Q: The target is a bacterial ArsR family transcriptional regulator, possibly just one domain of it: MKVKHLGQICVGPSISKAEIQKANKVLDKIEEIYEAETFLETLSGETRLKLVLLLQQMKELCVCDMADILGTSVSATSHQLKKLRDTNIVDTRRKSQTIYYSLKDKKKIDNILTTLNLL

The starting binder is a nanobody, numbered sequentially along its chain: QVQLVETGGGLVQAGGSLRLSCAASGNISGILVMGWFRQAPGKQRELVAAILLSGITKYADSVKGRFTISRDNTKGSVYLQMNSLKPEDTAVYYCAAKSLRGSFTEYAYWGRGTQVTVSS

In silico complex, binder last:
Amino acid sequence: MKVKHLGQICVGPSISKAEIQKANKVLDKIEEIYEAETFLETLSGETRLKLVLLLQQMKELCVCDMADILGTSVSATSHQLKKLRDTNIVDTRRKSQTIYYSLKDKKKIDNILTTLNLL
Amino acid sequence: QVQLVETGGGLVQAGGSLRLSCAASGNISGILVMGWFRQAPGKQRELVAAILLSGITKYADSVKGRFTISRDNTKGSVYLQMNSLKPEDTAVYYCAAKSLRGSFTEYAYWGRGTQVTVSS
Repeated sequence: MKVKHLGQICVGPSISKAEIQKANKVLDKIEEIYEAETFLETLSGETRLKLVLLLQQMKELCVCDMADILGTSVSATSHQLKKLRDTNIVDTRRKSQTIYYSLKDKKKIDNILTTLNLL
Repeated sequence: QVQLVETGGGLVQAGGSLRLSCAASGNISGILVMGWFRQAPGKQRELVAAILLSGITKYADSVKGRFTISRDNTKGSVYLQMNSLKPEDTAVYYCAAKSLRGSFTEYAYWGRGTQVTVSS
């Protein structure tokens, strides 16, 4: 079967039935794919990626310090941190009247940031 | 918004040592990474060493074991101790920084450079 697309001719299938079945098994992980998509989408925000980088470098920080370091408002920083918390990228710990943020899975973040050449 | 000034370059015999200093001024609170680059005549600028806010360091293979980078986060200063110098270390050395307040995927701030010349 020939299919023309963007000036290219595709003649398929060119792979075996066994190879197709192997590829389909990879896609059986629908829930993991959705979770990965959500995780990557959350990290694609410049401010959220900067916050993750900062929290990777520091054990924990309050929103005011993070806002000061990034040069953004406390309100905008808090909004971005909520997105990170809602997707389980950060945890919070209350000490007195202050909320401190930290990475929930630092090893996972270390691996990702290293792969992206951000460490 | 961040200004970087290098000092400590000069002429030294092979096998000798030099210590480079980089003073940062301006809004240094957002600096995530500070590093040293070098450029020899006719060659591309290359990373020599970098130090992150956490203290994690990275080195070019050609300088591992001979060069040591260190940083004073409170002063925004970075230092490069260069030992066992070789003629191939001859270059202009540049201090550079990445800041979270701007594009953090590139070194956005650069010093003017300091010449290091290693004679054989």

Where do they meet?

A: The target offers helix residues Leu49, Lys50, Leu53, Leu54, Gln57 and Asp68 to Leu70, along with Met58, Gly71 and its C-terminal leucines. The binder's CDR2 gathers around Gln57, while CDR3 stretches from Gly71 past Lys50 to Leu118. All structures and outcomes here are computed, and none has been measured. Each mutant is compared with the template, the best design so far.

Q: Is it true that S29F with F104M would leave predicted binding unaffected?

A: Yes, essentially, and the template stays. In CDR1, Phe29 only grazes the target's Ile69, much as serine did. In CDR3, Phe104 lay against the target's Leu49, Lys50, Leu53 and Leu118, whereas methionine keeps only Lys50. The binder's Lys58 also stops packing on the target's Leu119. The contacts don't explain why these losses cost so little.

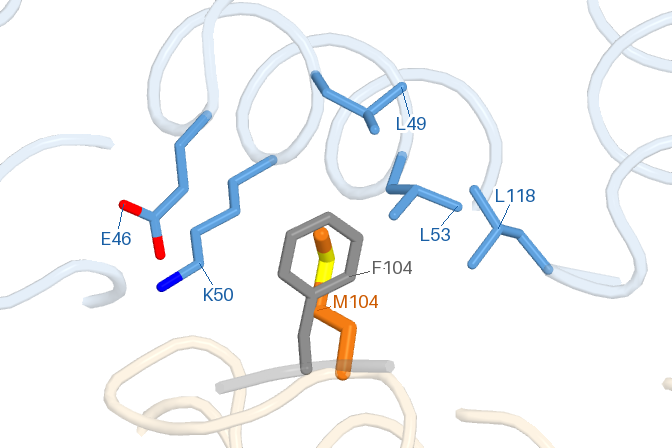
F104M near the target's Leu49, Lys50, Leu53 and Leu118, with the old side chain gray, the new one orange and target residues blue. These views use one predicted model apiece and draw its polar contacts as dashes; the discussion ignores those that don't recur across predictions.

Q: Would the L32F, R101E mutant be expected to bind more weakly than the template, or more strongly?

A: More weakly, most likely, and it has no reliable pose. The binder's Leu32 rested on the target's Gln57. Its Arg101 hydrogen-bonded to the target backbone at Asp68 and Ile69 and lay along Leu70 and Gly71. Glutamate cannot donate such bonds and may be repelled by Asp68, though either replacement could be responsible.

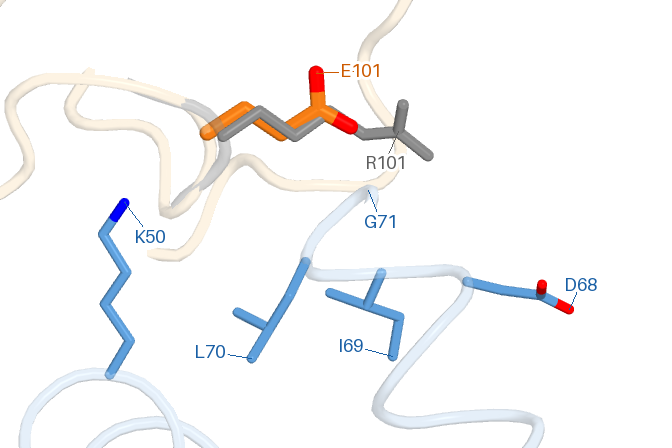
R101E beside the target's Asp68, Ile69, Leu70 and Gly71.

Q: Will the target be bound less tightly in the predictions after L32G and L100M?

A: Yes, less tightly, and the binder's placement becomes uncertain. Glycine removes the side chain that met the target's Gln57. The binder's Leu100 nestled among the target's Lys50, Leu54 and Leu70, and flexible methionine may fill that space less snugly than branched leucine.

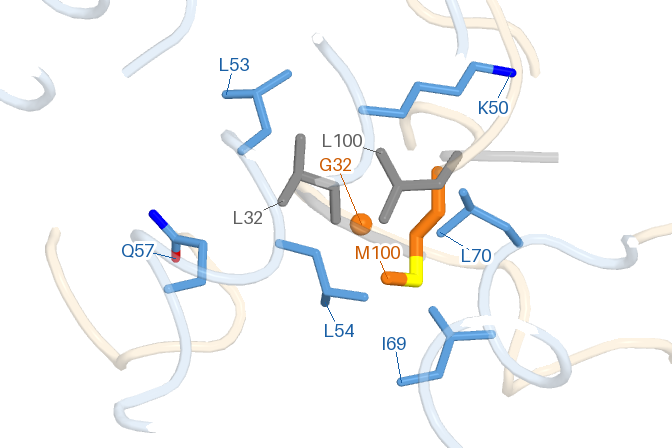
L100M and L32G laid onto the template's pose, near the target's Lys50, Leu54, Gln57 and Leu70.

Q: If we introduced L53V and R101D, should we expect the binder to improve?

A: No, expect a decline, with no dependable binding arrangement. The binder's Leu53 packed against the target's Gln57 and Met58 and bonded to Gln57 through its backbone. Valine has less reach, while aspartate at 101 puts a negative charge near the target's Asp68. Their effects cannot be separated.

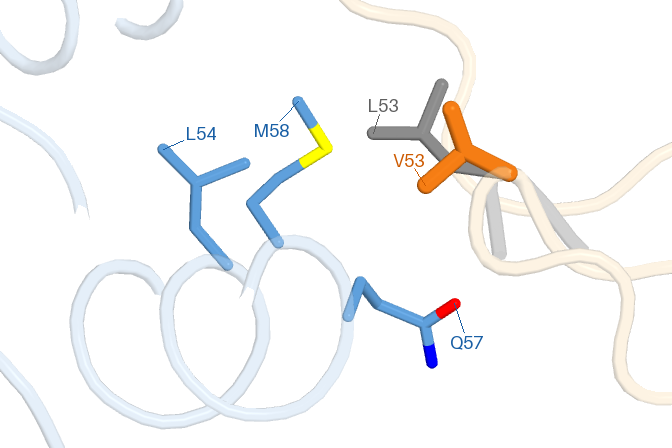
L53V near the target's Leu54, Gln57 and Met58.

Q: Evaluate the effect of G30D and L100F on predicted affinity.

A: Predicted affinity decreases, and no clear pose emerges. The binder's Gly30 only brushed the target's Ile69, so aspartate would bring charge beside a hydrophobic side chain. Phenylalanine at 100 may also be too broad for the space between the target's Lys50, Leu54 and Leu70.

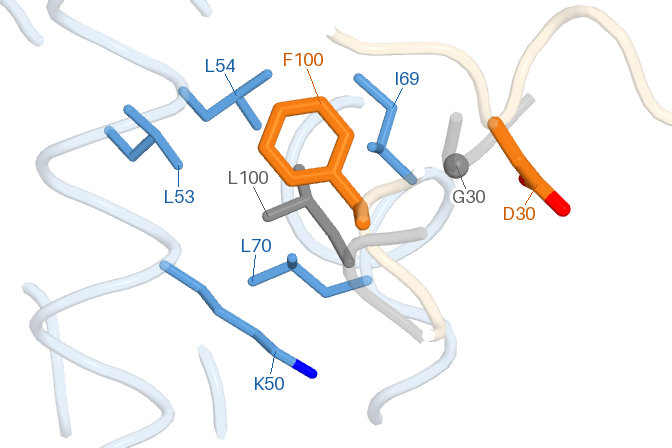
L100F and G30D near the target's Lys50, Leu54, Ile69 and Leu70.

Q: With S54P and R101G, is modelled binding tightened or loosened?

A: Loosened, by the look of it, and the complex cannot be modelled with confidence. The binder's Ser54 hydrogen-bonded to the target's Gln57 through both backbone and side chain, and proline has neither an amide hydrogen nor a hydroxyl. Glycine at 101 gives up arginine's reach to the target's Asp68 and Ile69. Either loss might suffice.

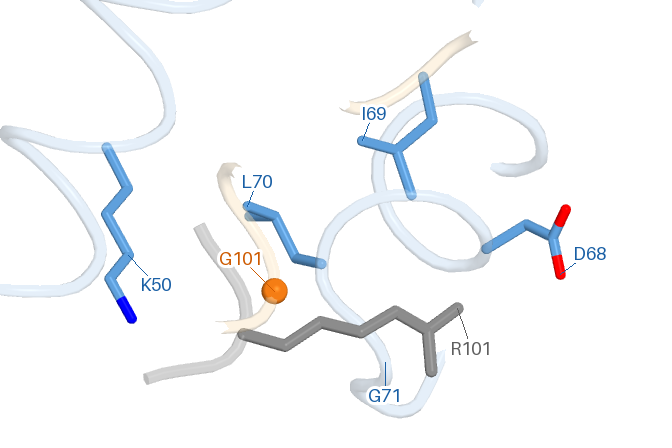
R101G beside the target's Asp68, Ile69, Leu70 and Gly71.

Q: Would L52T with F104A leave predicted binding as it is?

A: No, it would drop, leaving no trustworthy pose. The binder's Leu52 lay against the target's Gln57 and Leu119, and Phe104 covered the patch around the target's Leu49, Leu53 and Leu118. Both replacements shrink a hydrophobic side chain, probably leaving less surface buried.

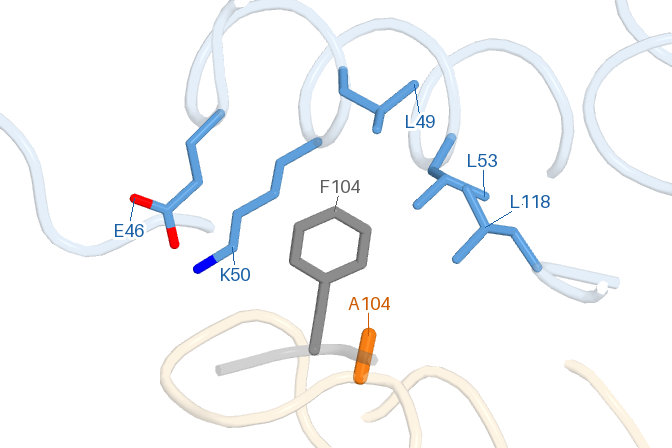
F104A facing the target's Leu49, Lys50, Leu53 and Leu118.

Q: Is the R101Y, G102Y mutant predicted to bind more weakly or more strongly?

A: More weakly, most likely, and where it sits is unclear. The binder's Gly102 hydrogen-bonded through its backbone to the target's Lys50, a close approach that may leave no room for a ring. Position 101 simultaneously loses its positive charge near the target's Asp68.

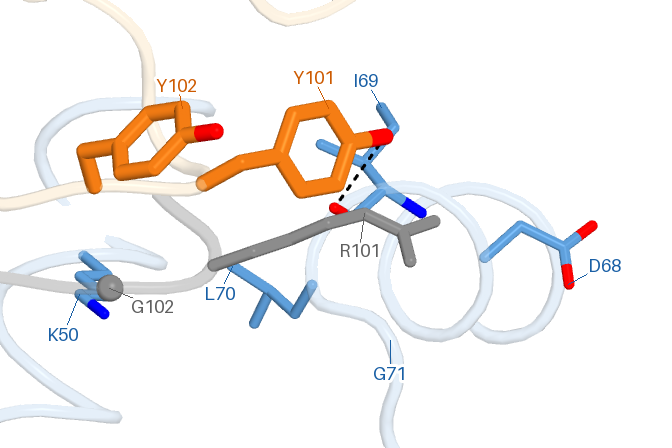
R101Y and G102Y near the target's Lys50, Asp68, Ile69 and Leu70.

Q: After G30R and F104W, should the target be held less tightly?

A: Yes, that is the prediction, with no settled pose. Arginine adds bulk and charge where the binder's Gly30 skimmed the target's Ile69. Tryptophan is hydrophobic, but may be too large for Phe104's place among the target's Leu49, Lys50 and Leu53.

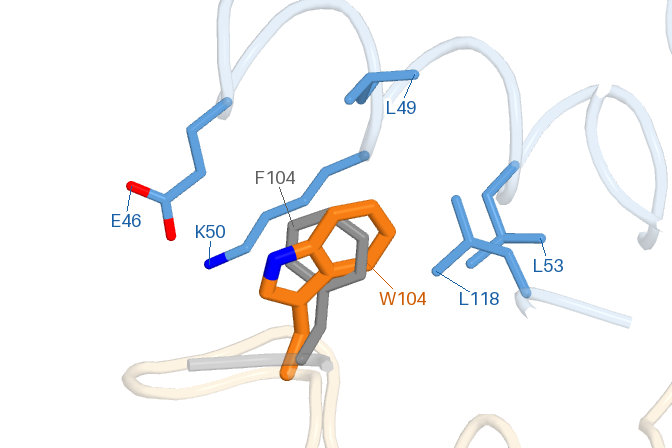
F104W near the target's Leu49, Lys50, Leu53 and Leu118.

Q: Should we expect an improvement from F104P alone?

A: No, expect a decline. This single replacement is enough to make the pose unreliable. Proline probably cannot cover the target's Leu49, Leu53 and Leu118 as phenylalanine did, and its restricted backbone may reshape CDR3.

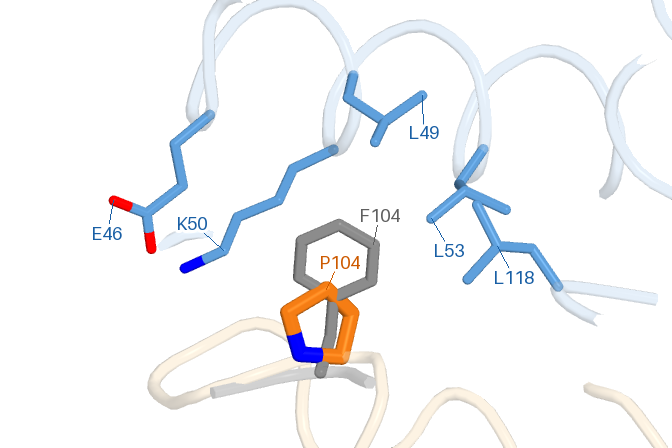
F104P facing the target's Leu49, Lys50, Leu53 and Leu118.

Q: How do F104L and T105W affect computed affinity?

A: Computed affinity increases, and this mutant becomes the template. Leu104 keeps the target's Leu49 and Lys50 but lets go of its Leu53 and Leu118. Next door, the binder's Thr105 hardly reached Leu118, whereas tryptophan lies against it. The pair may share the hydrophobic surface more effectively, though neither replacement can take the credit alone.

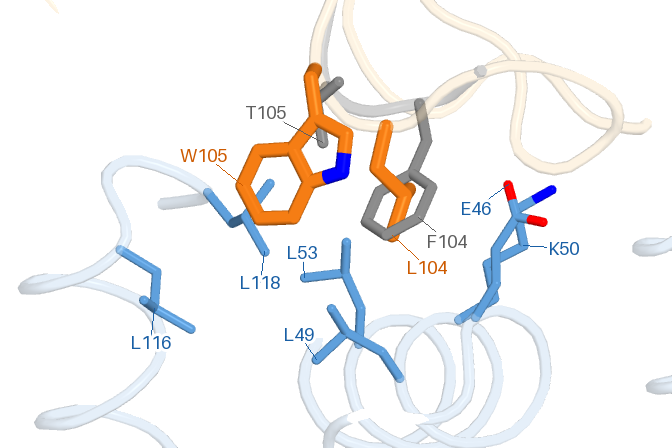
F104L and T105W near the target's Leu49, Lys50, Leu116 and Leu118.

Q: Does W105V tighten or loosen binding in the model?

A: It appears to loosen it, so tryptophan stays. Valine makes no lasting target contact, giving up the packing on the target's Leu118. The binder's Leu104 picks up the target's Leu53, but that does not compensate. Position 105 seems to need reach as well as hydrophobicity.

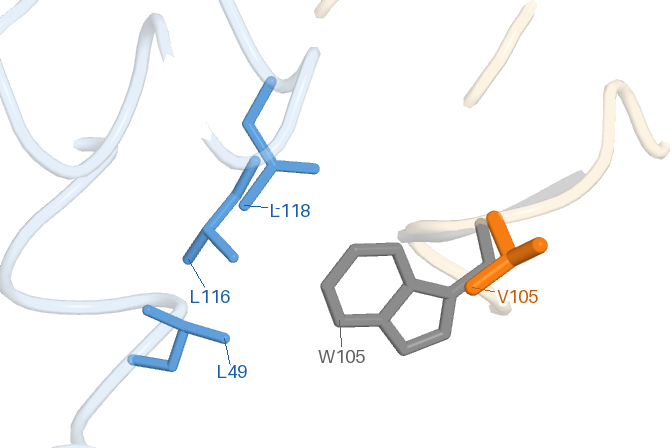
W105V near the target's Leu49, Leu116 and Leu118.

Q: Is it true that S29T and L104I would make no difference to predicted binding?

A: No, it would rise, and both are carried forward. Thr29 packs against the target's Ile69, which serine only grazed, plausibly thanks to its extra methyl group. Ile104 retains the target's Leu49 and Lys50 and adds its Leu53 and Leu118, while the binder's Trp105 now also meets the target's Leu116. Branching nearer the backbone may suit position 104, but the replacements are not tested separately.

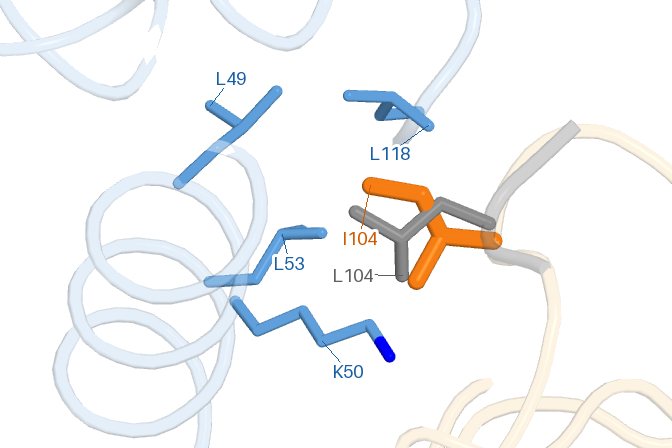
L104I among the target's Leu49, Lys50, Leu53 and Leu118.

Q: Would L100Y with G102R give weaker or stronger binding in the predictions?

A: Much weaker, most likely, with no credible pose. The binder's Leu100 and Gly102 both bonded through their backbones to the target's Lys50. Tyrosine may crowd leucine's niche beside the target's Leu54 and Leu70, and arginine brings bulk and a like charge close to Lys50.

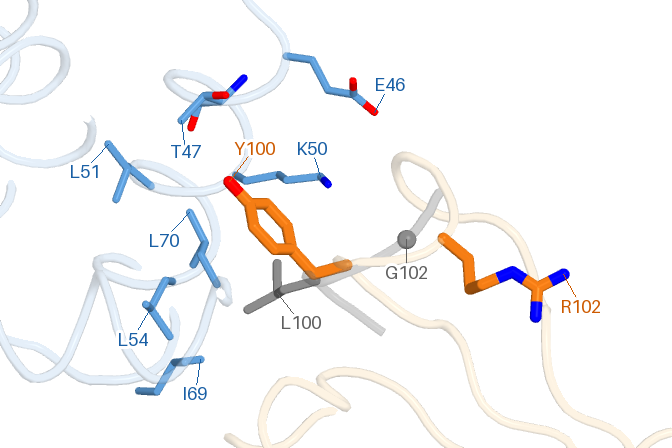
L100Y and G102R laid onto the template's pose, near the target's Glu46, Lys50, Leu54 and Leu70.

Q: Is the target predicted to be bound less tightly after L52W?

A: No, more tightly, giving a new template. Tryptophan preserves leucine's packing on the target's Gln57 and Leu119 and adds a hydrogen bond to the backbone of its Leu118, presumably through the indole NH. As the only replacement, it accounts for the gain, probably by pairing a broad surface with a donor that leucine's side chain lacks.

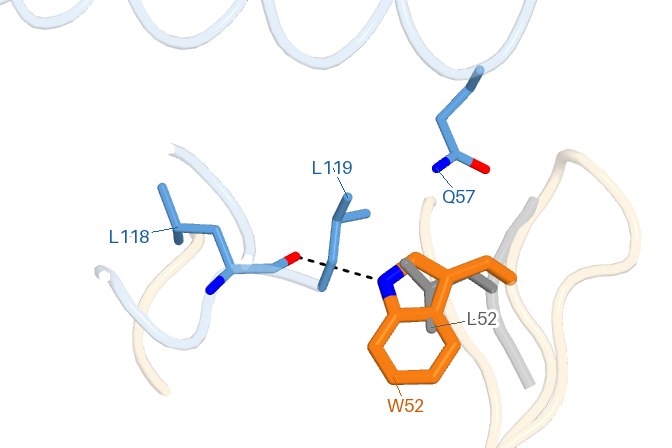
L52W beside the target's Gln57, Leu118 and Leu119.

Q: If we introduced R101Y by itself, should we expect improvement?

A: No, expect a steep decline. Yet tyrosine still bonds to the target backbone at Asp68 and Ile69 and packs on Leu70 and Gly71. The contact lost is elsewhere, between the binder's Trp105 and the target's Leu49, which hardly explains so large a fall. Arginine's positive charge near Asp68 may matter, an inference consistent with the glutamate, aspartate and glycine mutants.

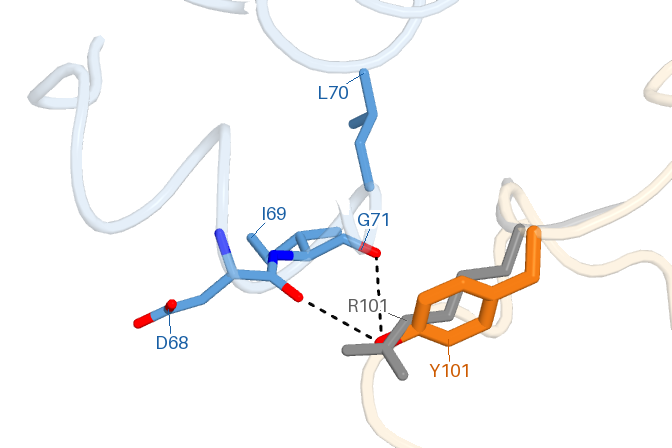
R101Y beside the target's Asp68, Ile69, Leu70 and Gly71.

Q: Evaluate the predicted effect of K58M and I104S on affinity.

A: Predicted affinity decreases sharply, and the pose becomes doubtful. The binder's Lys58 packed on the target's final residue, Leu119, and hydrogen-bonded to its backbone, a bond methionine's side chain cannot donate. Serine at 104 is small and polar where isoleucine covered the target's leucine patch. Both could contribute.

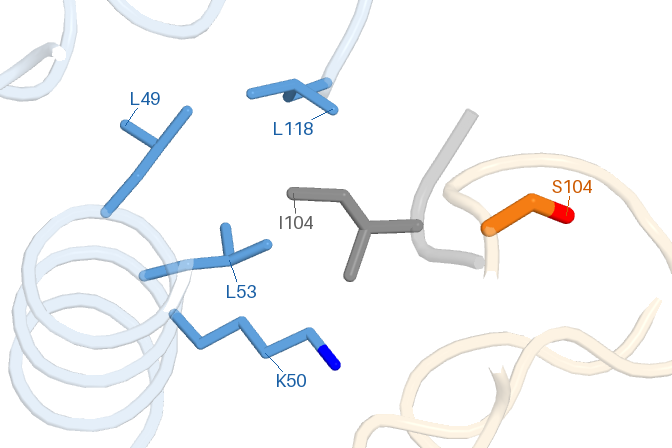
I104S laid onto the template's pose, near the target's Leu49, Lys50, Leu53 and Leu118.

Q: Which design comes out best overall?

A: The one carrying S29T, L52W, F104I and T105W, which has a confidently modelled interface and is predicted to bind far better than the start: QVQLVETGGGLVQAGGSLRLSCAASGNITGILVMGWFRQAPGKQRELVAAIWLSGITKYADSVKGRFTISRDNTKGSVYLQMNSLKPEDTAVYYCAAKSLRGSIWEYAYWGRGTQVTVSS

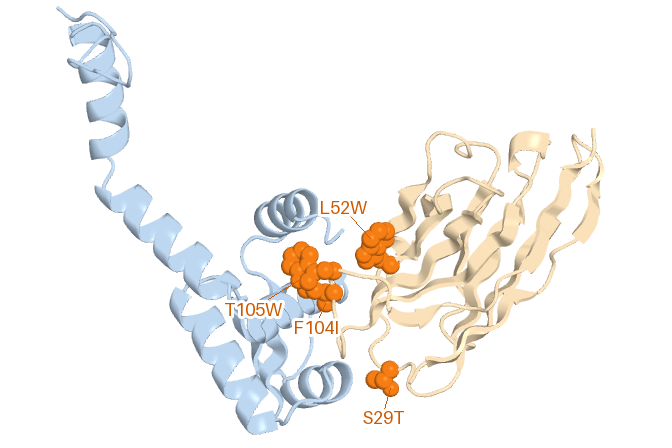
The final complex, with the target pale blue, the binder pale orange and side chains that differ from the start as orange spheres.

Q: What does this target want from a binder?

A: The predictions favor hydrophobic cover for the target's Leu49, Leu53, Leu116 and Leu118, supplied by a medium-sized side chain at binder position 104, with isoleucine in the best design, and a large tryptophan at 105. They favor Trp52 for both packing and hydrogen bonding at the target's C-terminus, and Arg101 against the target backbone at Asp68 and Ile69.

The best design also keeps Leu100 and Gly102 at the target's Lys50, Leu32, Leu53 and Ser54 around its Gln57, and Lys58 at its Leu119, and gains Thr29 against its Ile69. These binder positions change only alongside others, so their individual importance is less certain.

The clearest things to avoid are proline at 104, valine at 105 and tyrosine at 101. With less certainty, the predictions also disfavor acids or glycine at 101, bulky side chains at 100 and 102, charge at 30, and very small or oversized residues at 104.